Biochemist: The starting design is a nanobody against a TetR-like C-terminal domain-containing protein from Streptococcus suis, with each chain numbered sequentially.

Target: QSIYRQLFEIKGQNDFVSYLEGYFMVLMEKIINEYQLQEGKMISQQDKHFLILYHANAWIGLIKEGLTQSPCQIHSYWKQMVALVRESFLIL

Nanobody: QVQLVESGGGLVRTGGSLRLSCAASGSLDDVLFFKWYRQAPGLQREWIATILKYDVIKYASSVEGRFTGSRENEETVYLYLNNLEPEDTAVYYCEVVFREPGLSYWGQGTQVTVSS

Here is the predicted structure of the unmutated complex.
Amino acid sequence: QSIYRQLFEIKGQNDFVSYLEGYFMVLMEKIINEYQLQEGKMISQQDKHFLILYHANAWIGLIKEGLTQSPCQIHSYWKQMVALVRESFLIL
Amino acid sequence: QVQLVESGGGLVRTGGSLRLSCAASGSLDDVLFFKWYRQAPGLQREWIATILKYDVIKYASSVEGRFTGSRENEETVYLYLNNLEPEDTAVYYCEVVFREPGLSYWGQGTQVTVSS
């Protein structure tokens, strides 16, 4: 726990935070691109940009909260997090 | 394999502007972001900017407001240098960072020289 907090708060914070941001942006992009193919639905680039940033930041926030409280809590939310990405895509 | 080529450096007078380019080629799957650094003679390398996707860009305080980053596509990023001063004289480097931990590539740099 303290090692993870140090990674978020001290040296390397620009690299680690940027790594997580980039990682989740790429992940969300891949997930949304797959939903566009599966559903036969294209959302605008503006909506895609918003969904990618929205979910990437939400996941980072949840991971940061889990690292300060309990790492195993992130695992328990995984299915809910993925489901929310899909449902938000379908609404737009 | 990935190669980065920086370009756009040169000699410019105080108050001038330049556009630096960083072009990546090779296997570019899973690029996370690009970074810009500079190194003036006798000084340590200084981080300047990190350019992620979707207009998420971070700047060092020393250049914020004068330098602007942008990302053209998955392969190319720019750094716009405005209101240049002699202390901006340095070799400017680009780094591309991949999803695989520890995997990144650097270019050889492009020289920027600001004359008074």
């Amino acid at each position: 726990q303290s090692i993870y907090r140090q990674l978020f708060e001290i040296k390397g914070q620009n690299d680690f935070v940027s790594y997580l941001e980039g990682y989740f942006m790429v992940l969300m992009e891949k997930i949304i691109n797959e939903y566009q193919l599966q559903e036969g639905k294209m959302i605008s680039q503006q909506d895609k940009h918003f969904l990618i940033l929205y979910h990437a930041n939400a996941w980072i926030g949840l991971i940061k909260e889990g690292l300060t409280q309990s790492p195993c809590q992130i695992h328990s939310y995984w299915k809910q997090m993925v489901a929310l990405v899909r449902e938000s895509f379908l609404i737009l | 394999q990935v190669q980065l080529v920086e370009s756009g450096g040169g000699l410019v007078r105080t108050g001038g502007s330049l556009r630096l380019s960083c072009a990546a080629s090779g296997s570019l799957d899973d690029v996370l972001f690009f970074k810009w650094y500079r190194q003036a003679p006798g000084l340590q390398r200084e981080w300047i900017a990190t350019i992620l996707k979707y207009d998420v860009i971070k700047y060092a305080s020393s250049v914020e407001g004068r330098f602007t980053g942008s990302r053209e596509n998955e392969e190319t990023v720019y750094l716009y240098l405005n209101n240049l001063e002699p202390e901006d004289t340095a070799v400017y480097y680009c780094e591309v960072v991949f999803r695989e931990p520890g995997l990144s590539y650097w270019g050889q740099g492009t020289q920027v020289t600001v004359s008074s």

How does it sit?

Structural biologist: Every structure and outcome here is computed, and none is measured. The nanobody lies along a target helix. Its CDR1 residues Leu32 and Phe33 cover the target's Ser18, Tyr19, Gly22, Tyr23 and Val26, with Arg99 of CDR3 alongside. From CDR2, Leu52 and Val56 meet target Met25, while Tyr54 reaches a second helix. Binder Asp30, Lys35, Lys53 and Lys58 form salt bridges with target Lys30, Asp15, Glu29 and Glu21, respectively.

Biochemist: Could p.Lys53Ser cost the binder some of its grip?

Structural biologist: Yes, the predicted grip loosens sharply, and no reliable pose emerges. Serine is short and uncharged, so it probably cannot replace lysine's salt bridge to target Glu29.

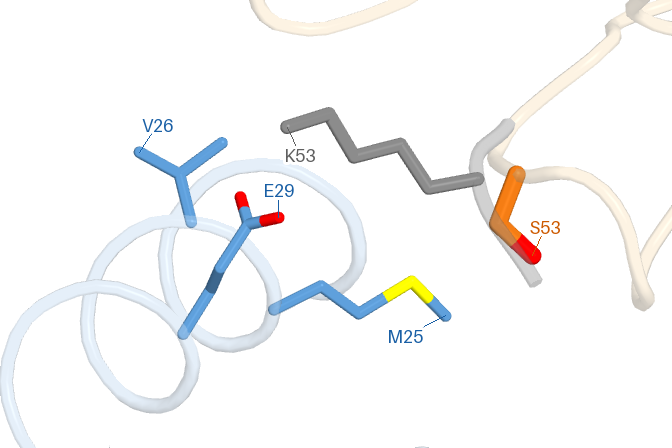
p.Lys53Ser overlaid on the earlier pose near Met25, Val26 and Glu29, with the old side chain gray, the new one orange and target residues blue. Only one of the repeated predictions is pictured each time, with dashes for its possible hydrogen bonds; some don't hold up in repeat predictions, and the text doesn't count them.

Biochemist: Should p.Asp30Asn/p.Phe33Trp/p.Arg99Tyr bind worse than the incumbent, our best design so far?

Structural biologist: Yes, it is predicted to bind worse, and its placement is uncertain. Asn30 gives up the charge that pairs with target Lys30, while Trp33 and Tyr99 bring new rings near target Tyr19 and Tyr23. I cannot separate their effects.

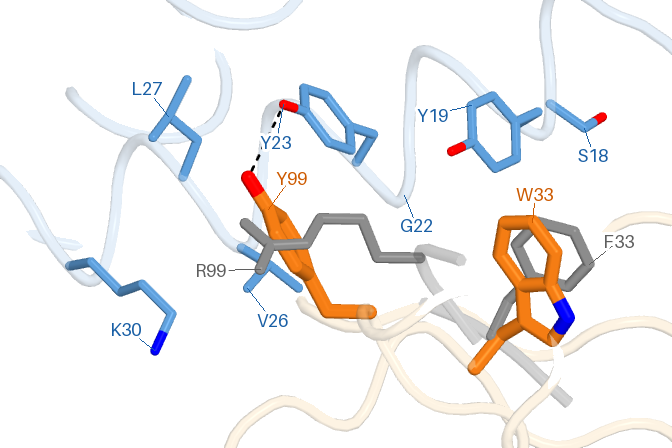
p.Arg99Tyr and p.Phe33Trp near target Ser18, Tyr19, Tyr23 and Lys30.

Biochemist: Does p.Leu32Asp/p.Lys53Asn/p.Tyr54Asn hurt binding?

Structural biologist: Yes, it hurts predicted binding, and the pose changes. Asp32 keeps target Tyr23 and Val26 but loses Tyr19 and Gly22. Asn53 offers target Glu29 a hydrogen bond in place of a salt bridge, and Asn54 holds none of tyrosine's contacts. Lost packing and lost charge pairing may both contribute.

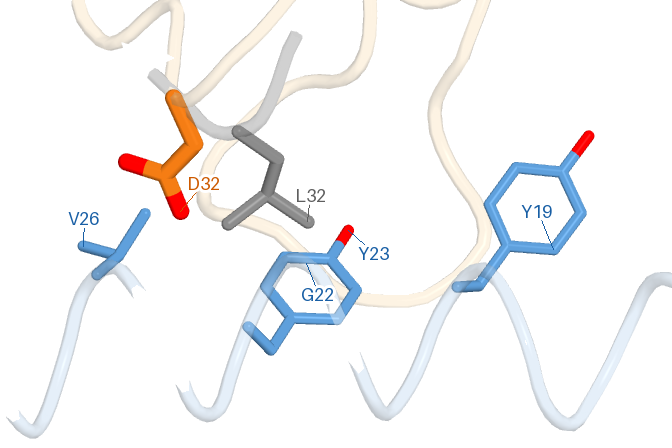
p.Leu32Asp beside target Tyr19, Gly22, Tyr23 and Val26.

Biochemist: Could p.Leu32Tyr/p.Tyr54Glu/p.Asp55Glu loosen the grip?

Structural biologist: Yes, greatly in the prediction, which finds no convincing pose. Tyr32 adds bulk against the helix, and Glu54 puts a negative charge where tyrosine hydrogen-bonds to target Glu29, inviting repulsion. Binder Asp55 has no lasting contact to lose. No single mutation can take the blame.

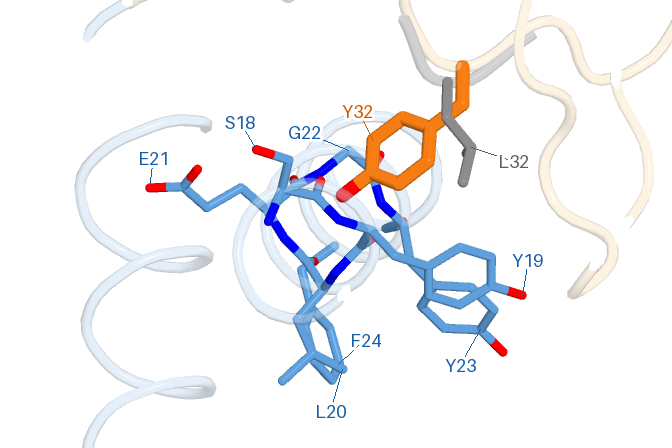
p.Leu32Tyr overlaid on the earlier pose, near target Tyr19, Gly22 and Tyr23.

Biochemist: Should we expect p.Tyr54Arg to bind worse than the incumbent?

Structural biologist: Yes, far worse, with no dependable pose. Arginine might seem a good partner for target Glu29, but tyrosine both hydrogen-bonds to it and rests against target His49, Ile52 and Leu53. I infer that the ring's fit matters more than a complementary charge.

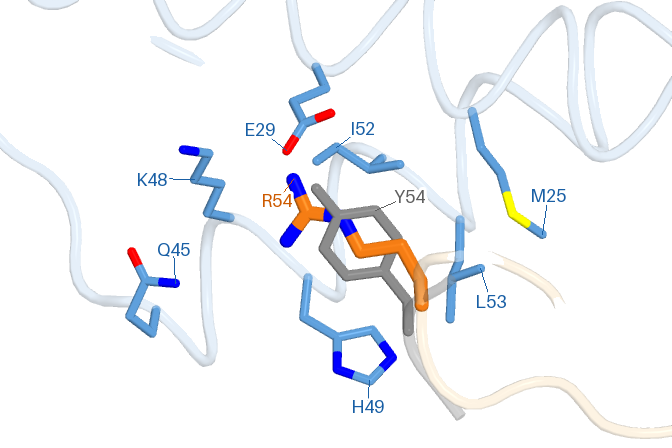
p.Tyr54Arg overlaid on the earlier pose, near target Glu29, His49, Ile52 and Leu53.

Biochemist: Does p.Asp30Leu/p.Val31Trp/p.Lys58Thr harm binding?

Structural biologist: Yes, severely by prediction, and the binder cannot be placed reliably. The mutations remove the partners of target Lys30 and Glu21, and put a large ring where valine only grazes target Val26. Any of these could matter.

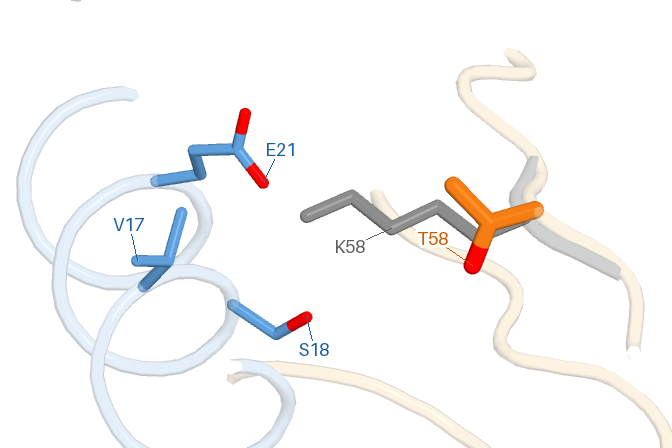
p.Lys58Thr overlaid on the earlier pose, near target Val17, Ser18 and Glu21.

Biochemist: Could p.Leu32Tyr/p.Phe33Tyr/p.Pro101Ile cost some grip?

Structural biologist: Yes, the modelled grip is much looser, without a trustworthy pose. All three original residues touch target Tyr19, though Pro101 only lightly. Crowding there is plausible, as is a change in CDR3's shape without its proline.

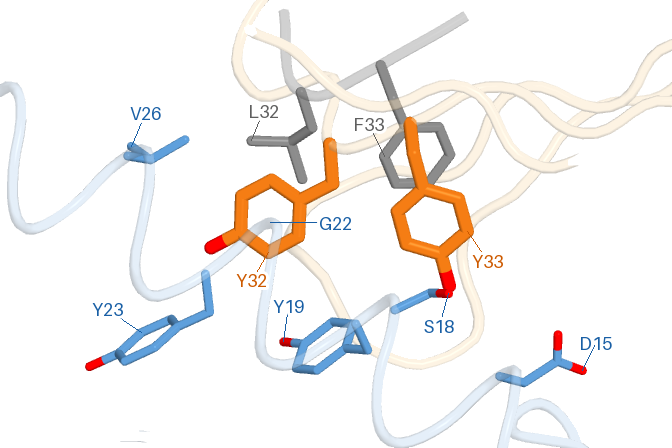
p.Leu32Tyr and p.Phe33Tyr near target Ser18, Tyr19, Gly22 and Tyr23.

Biochemist: Should p.Leu32Gln/p.Val56Met/p.Arg99Val bind worse than the incumbent?

Structural biologist: No, it is predicted to bind about the same. Gln32 hydrogen-bonds to the backbone of target Tyr19 but leaves Tyr23 and Val26, which Val99 now covers. Arginine's backbone hydrogen bond goes, as does its like charge beside target Lys30. Met56 adds target Glu21 to its Met25 contact.

Elsewhere, binder Phe33 loses its packing, Lys35 trades target Asp15 for hydrogen bonds to Gln13 and Asn14, and Trp47 meets target Gly12. Gains and losses seem to cancel, so the incumbent stays.

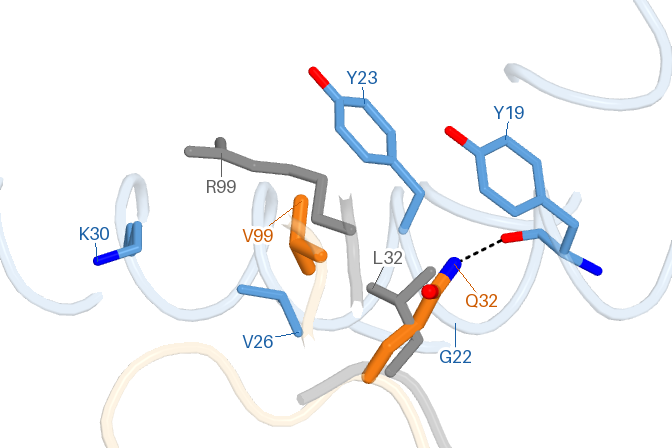
p.Leu32Gln and p.Arg99Val near target Tyr19, Tyr23, Val26 and Lys30.

Biochemist: Does p.Val31Thr/p.Phe33Ile/p.Phe98Ser hurt?

Structural biologist: Yes, predicted binding suffers badly, and no pose is credible. Phe33's ring leaves target Ser18 and Tyr19. Binder Val31 and Phe98 make only glancing contacts, though they might support the loops. The cause is unresolved.

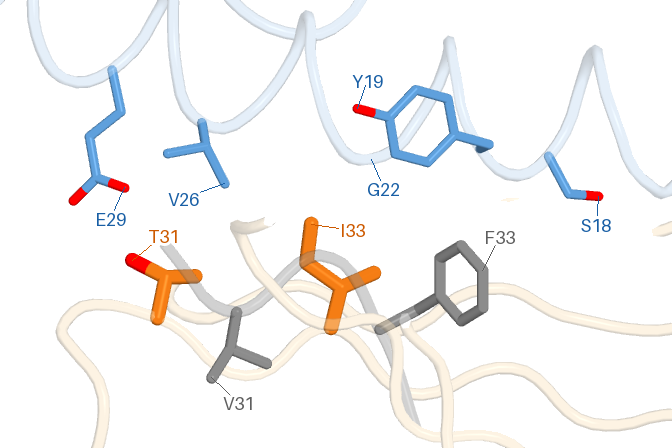
p.Phe33Ile and p.Val31Thr near target Ser18, Tyr19 and Val26.

Biochemist: Could p.Leu32Tyr alone weaken the grip?

Structural biologist: Yes, the predicted grip weakens. Tyrosine touches the same target residues as leucine, but binder Arg99 loses its packing against target Tyr23. The larger ring may crowd its neighbour, which could also contribute to the earlier losses involving this mutation.

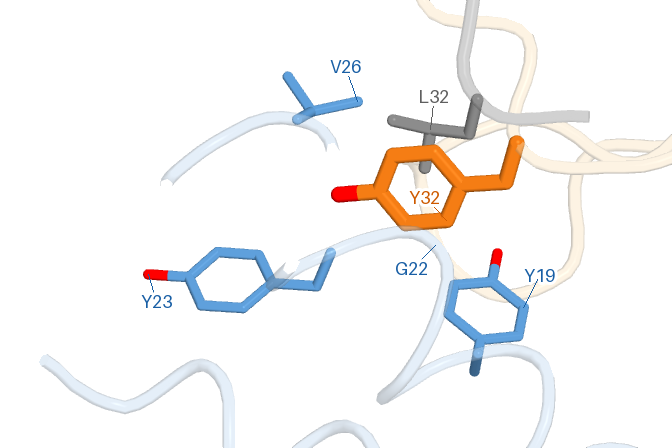
p.Leu32Tyr against target Tyr19, Gly22, Tyr23 and Val26.

Biochemist: Should p.Leu32Ile bind worse than the incumbent?

Structural biologist: No, about the same in the model. Isoleucine keeps target Tyr19, Gly22 and Val26 but loses Tyr23, while binder Arg99 picks up Val26. A nonpolar residue of leucine's size apparently serves as well. We keep leucine.

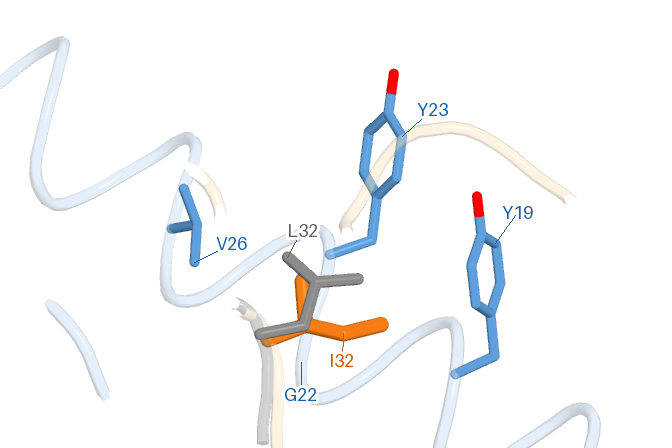
p.Leu32Ile near target Tyr19, Gly22, Tyr23 and Val26.

Biochemist: Does p.Lys58Thr by itself hurt binding?

Structural biologist: Yes, the predicted loss is large, and the pose becomes unreliable. Lysine hydrogen-bonds to target Ser18 and pairs with Glu21, and threonine has neither its reach nor its charge. This alone could account for the earlier triple variant containing it.

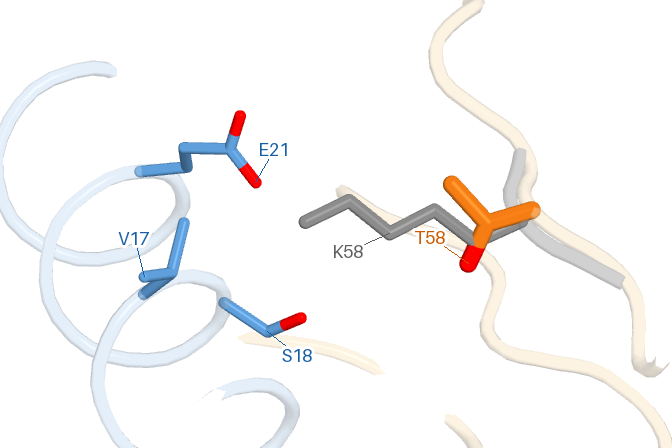
p.Lys58Thr alone, overlaid on the earlier pose near target Val17, Ser18 and Glu21.

Biochemist: Could p.Val56Phe cost any grip?

Structural biologist: No, the computed grip stays about as before. The ring keeps target Met25 and adds Glu21, as methionine did. There seems to be room for bulk but little reward, so valine stays.

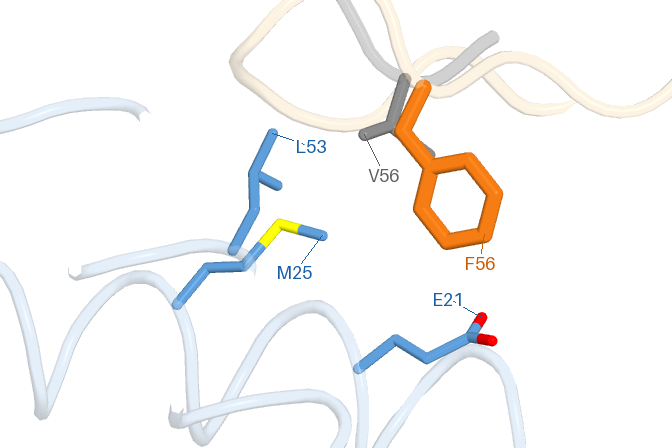
p.Val56Phe near target Glu21, Met25 and Leu53.

Biochemist: Should p.Arg99Met bind worse than the incumbent?

Structural biologist: No, it is predicted to bind better, and becomes the incumbent. Methionine retains the backbone hydrogen bond to target Tyr19 and the packing on Tyr23, then extends to Val26 and Leu27. It also removes the positive charge beside target Lys30. A flexible, nonpolar chain probably suits this greasy patch on both grounds.

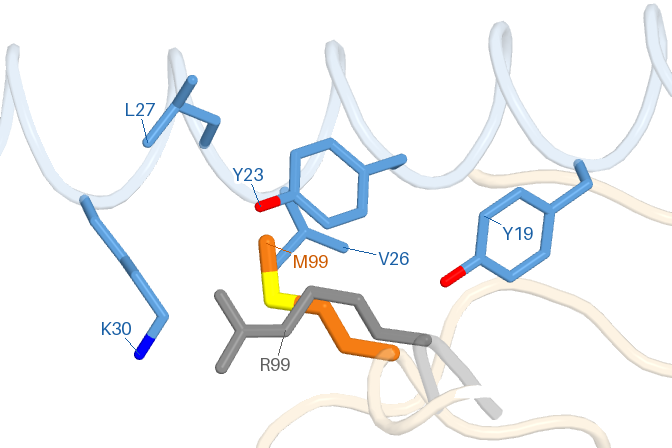
p.Arg99Met among target Tyr19, Tyr23, Val26, Leu27 and Lys30.

Biochemist: Does adding p.Phe33Tyr hurt?

Structural biologist: No, predicted binding is essentially unchanged. The ring still lies on target Ser18 and Tyr19, and the hydroxyl gains no evident partner. The incumbent stands.

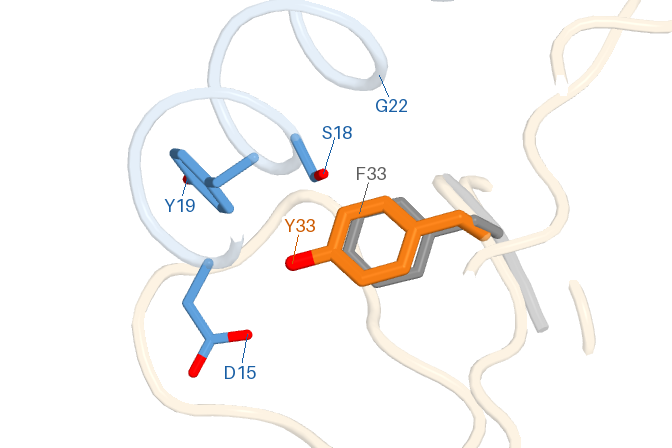
p.Phe33Tyr near target Asp15, Ser18, Tyr19 and Gly22.

Biochemist: Could p.Asp30Glu/p.Leu32Ile/p.Phe33Tyr loosen the incumbent's grip?

Structural biologist: No, the modelled grip is about the same. Glu30 touches target Lys30 without the salt bridge, Ile32 loses target Tyr23, and Tyr33 keeps the ring's contacts. Binder Met99 also slips off target Leu27. These contacts seem dispensable in this combination, but the variant is not carried forward.

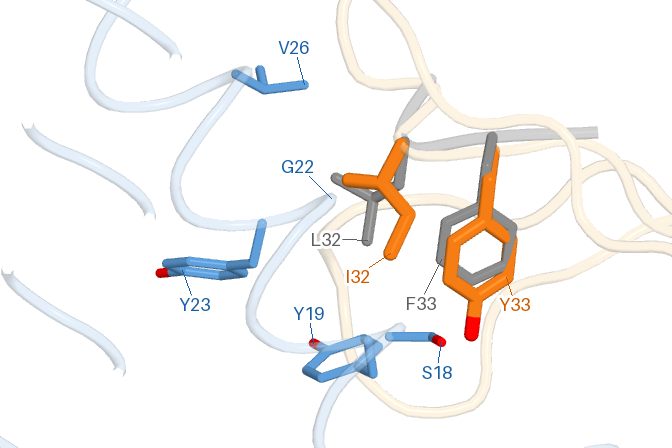
p.Leu32Ile and p.Phe33Tyr near target Ser18, Tyr19, Tyr23 and Val26.

Biochemist: Should p.Val31Ala/p.Phe33Tyr/p.Leu52Phe bind worse than the incumbent?

Structural biologist: No, it is predicted to bind better, and takes over. Phe52 keeps leucine's contacts with target Glu21 and Met25 and adds Ser18 and Gly22. Tyr33 also reaches target Gly22, Ala31 still just brushes Val26, and binder Tyr37 gains a hydrogen bond to target Gln13. Glycine's lack of a side chain may let the rings settle close to the helix. Since p.Phe33Tyr alone changes little, the gain appears to need at least one of its companions, but neither is isolated.

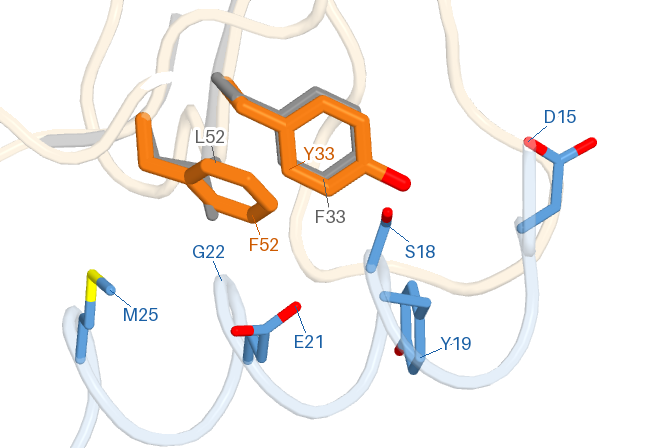
p.Leu52Phe and p.Phe33Tyr near target Ser18, Glu21, Gly22 and Met25.

Biochemist: Which design comes out best overall?

Structural biologist: The one carrying p.Val31Ala/p.Phe33Tyr/p.Leu52Phe/p.Arg99Met. It is predicted to bind far better than the start, with moderate confidence in its interface.

Final nanobody: QVQLVESGGGLVRTGGSLRLSCAASGSLDDALYFKWYRQAPGLQREWIATIFKYDVIKYASSVEGRFTGSRENEETVYLYLNNLEPEDTAVYYCEVVFMEPGLSYWGQGTQVTVSS

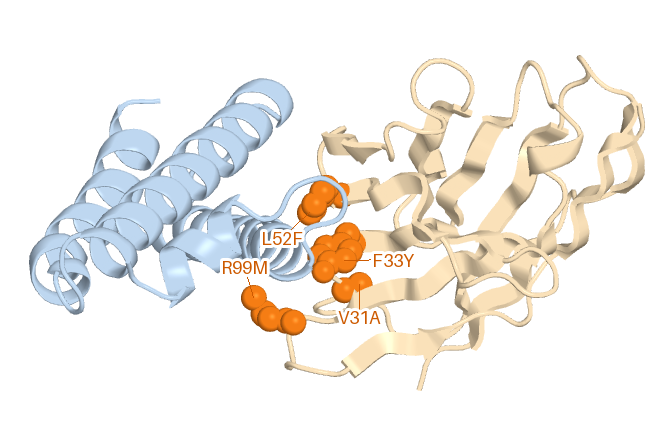
The final complex, with the target pale blue, the binder pale orange and side chains that differ from the start as orange spheres.

Biochemist: So what does this target want from a binder?

Structural biologist: The predictions favor close packing along the target helix from Ser18 to Leu27. On the binder, that means leucine or isoleucine at 32, phenylalanine or tyrosine at 33, and methionine at 99. Phenylalanine at 52 looks promising, at least alongside Ala31 and Tyr33, while 56 tolerates larger nonpolar residues.

They also favor keeping binder Lys53 and Lys58 opposite target Glu29 and Glu21, and Tyr54 against the second helix. The salt bridges from binder Asp30 and Lys35 seem more negotiable. They argue against short neutral replacements for Lys53 or Lys58, a charged residue at 54, tyrosine at 32, and a positive charge at 99 beside target Lys30.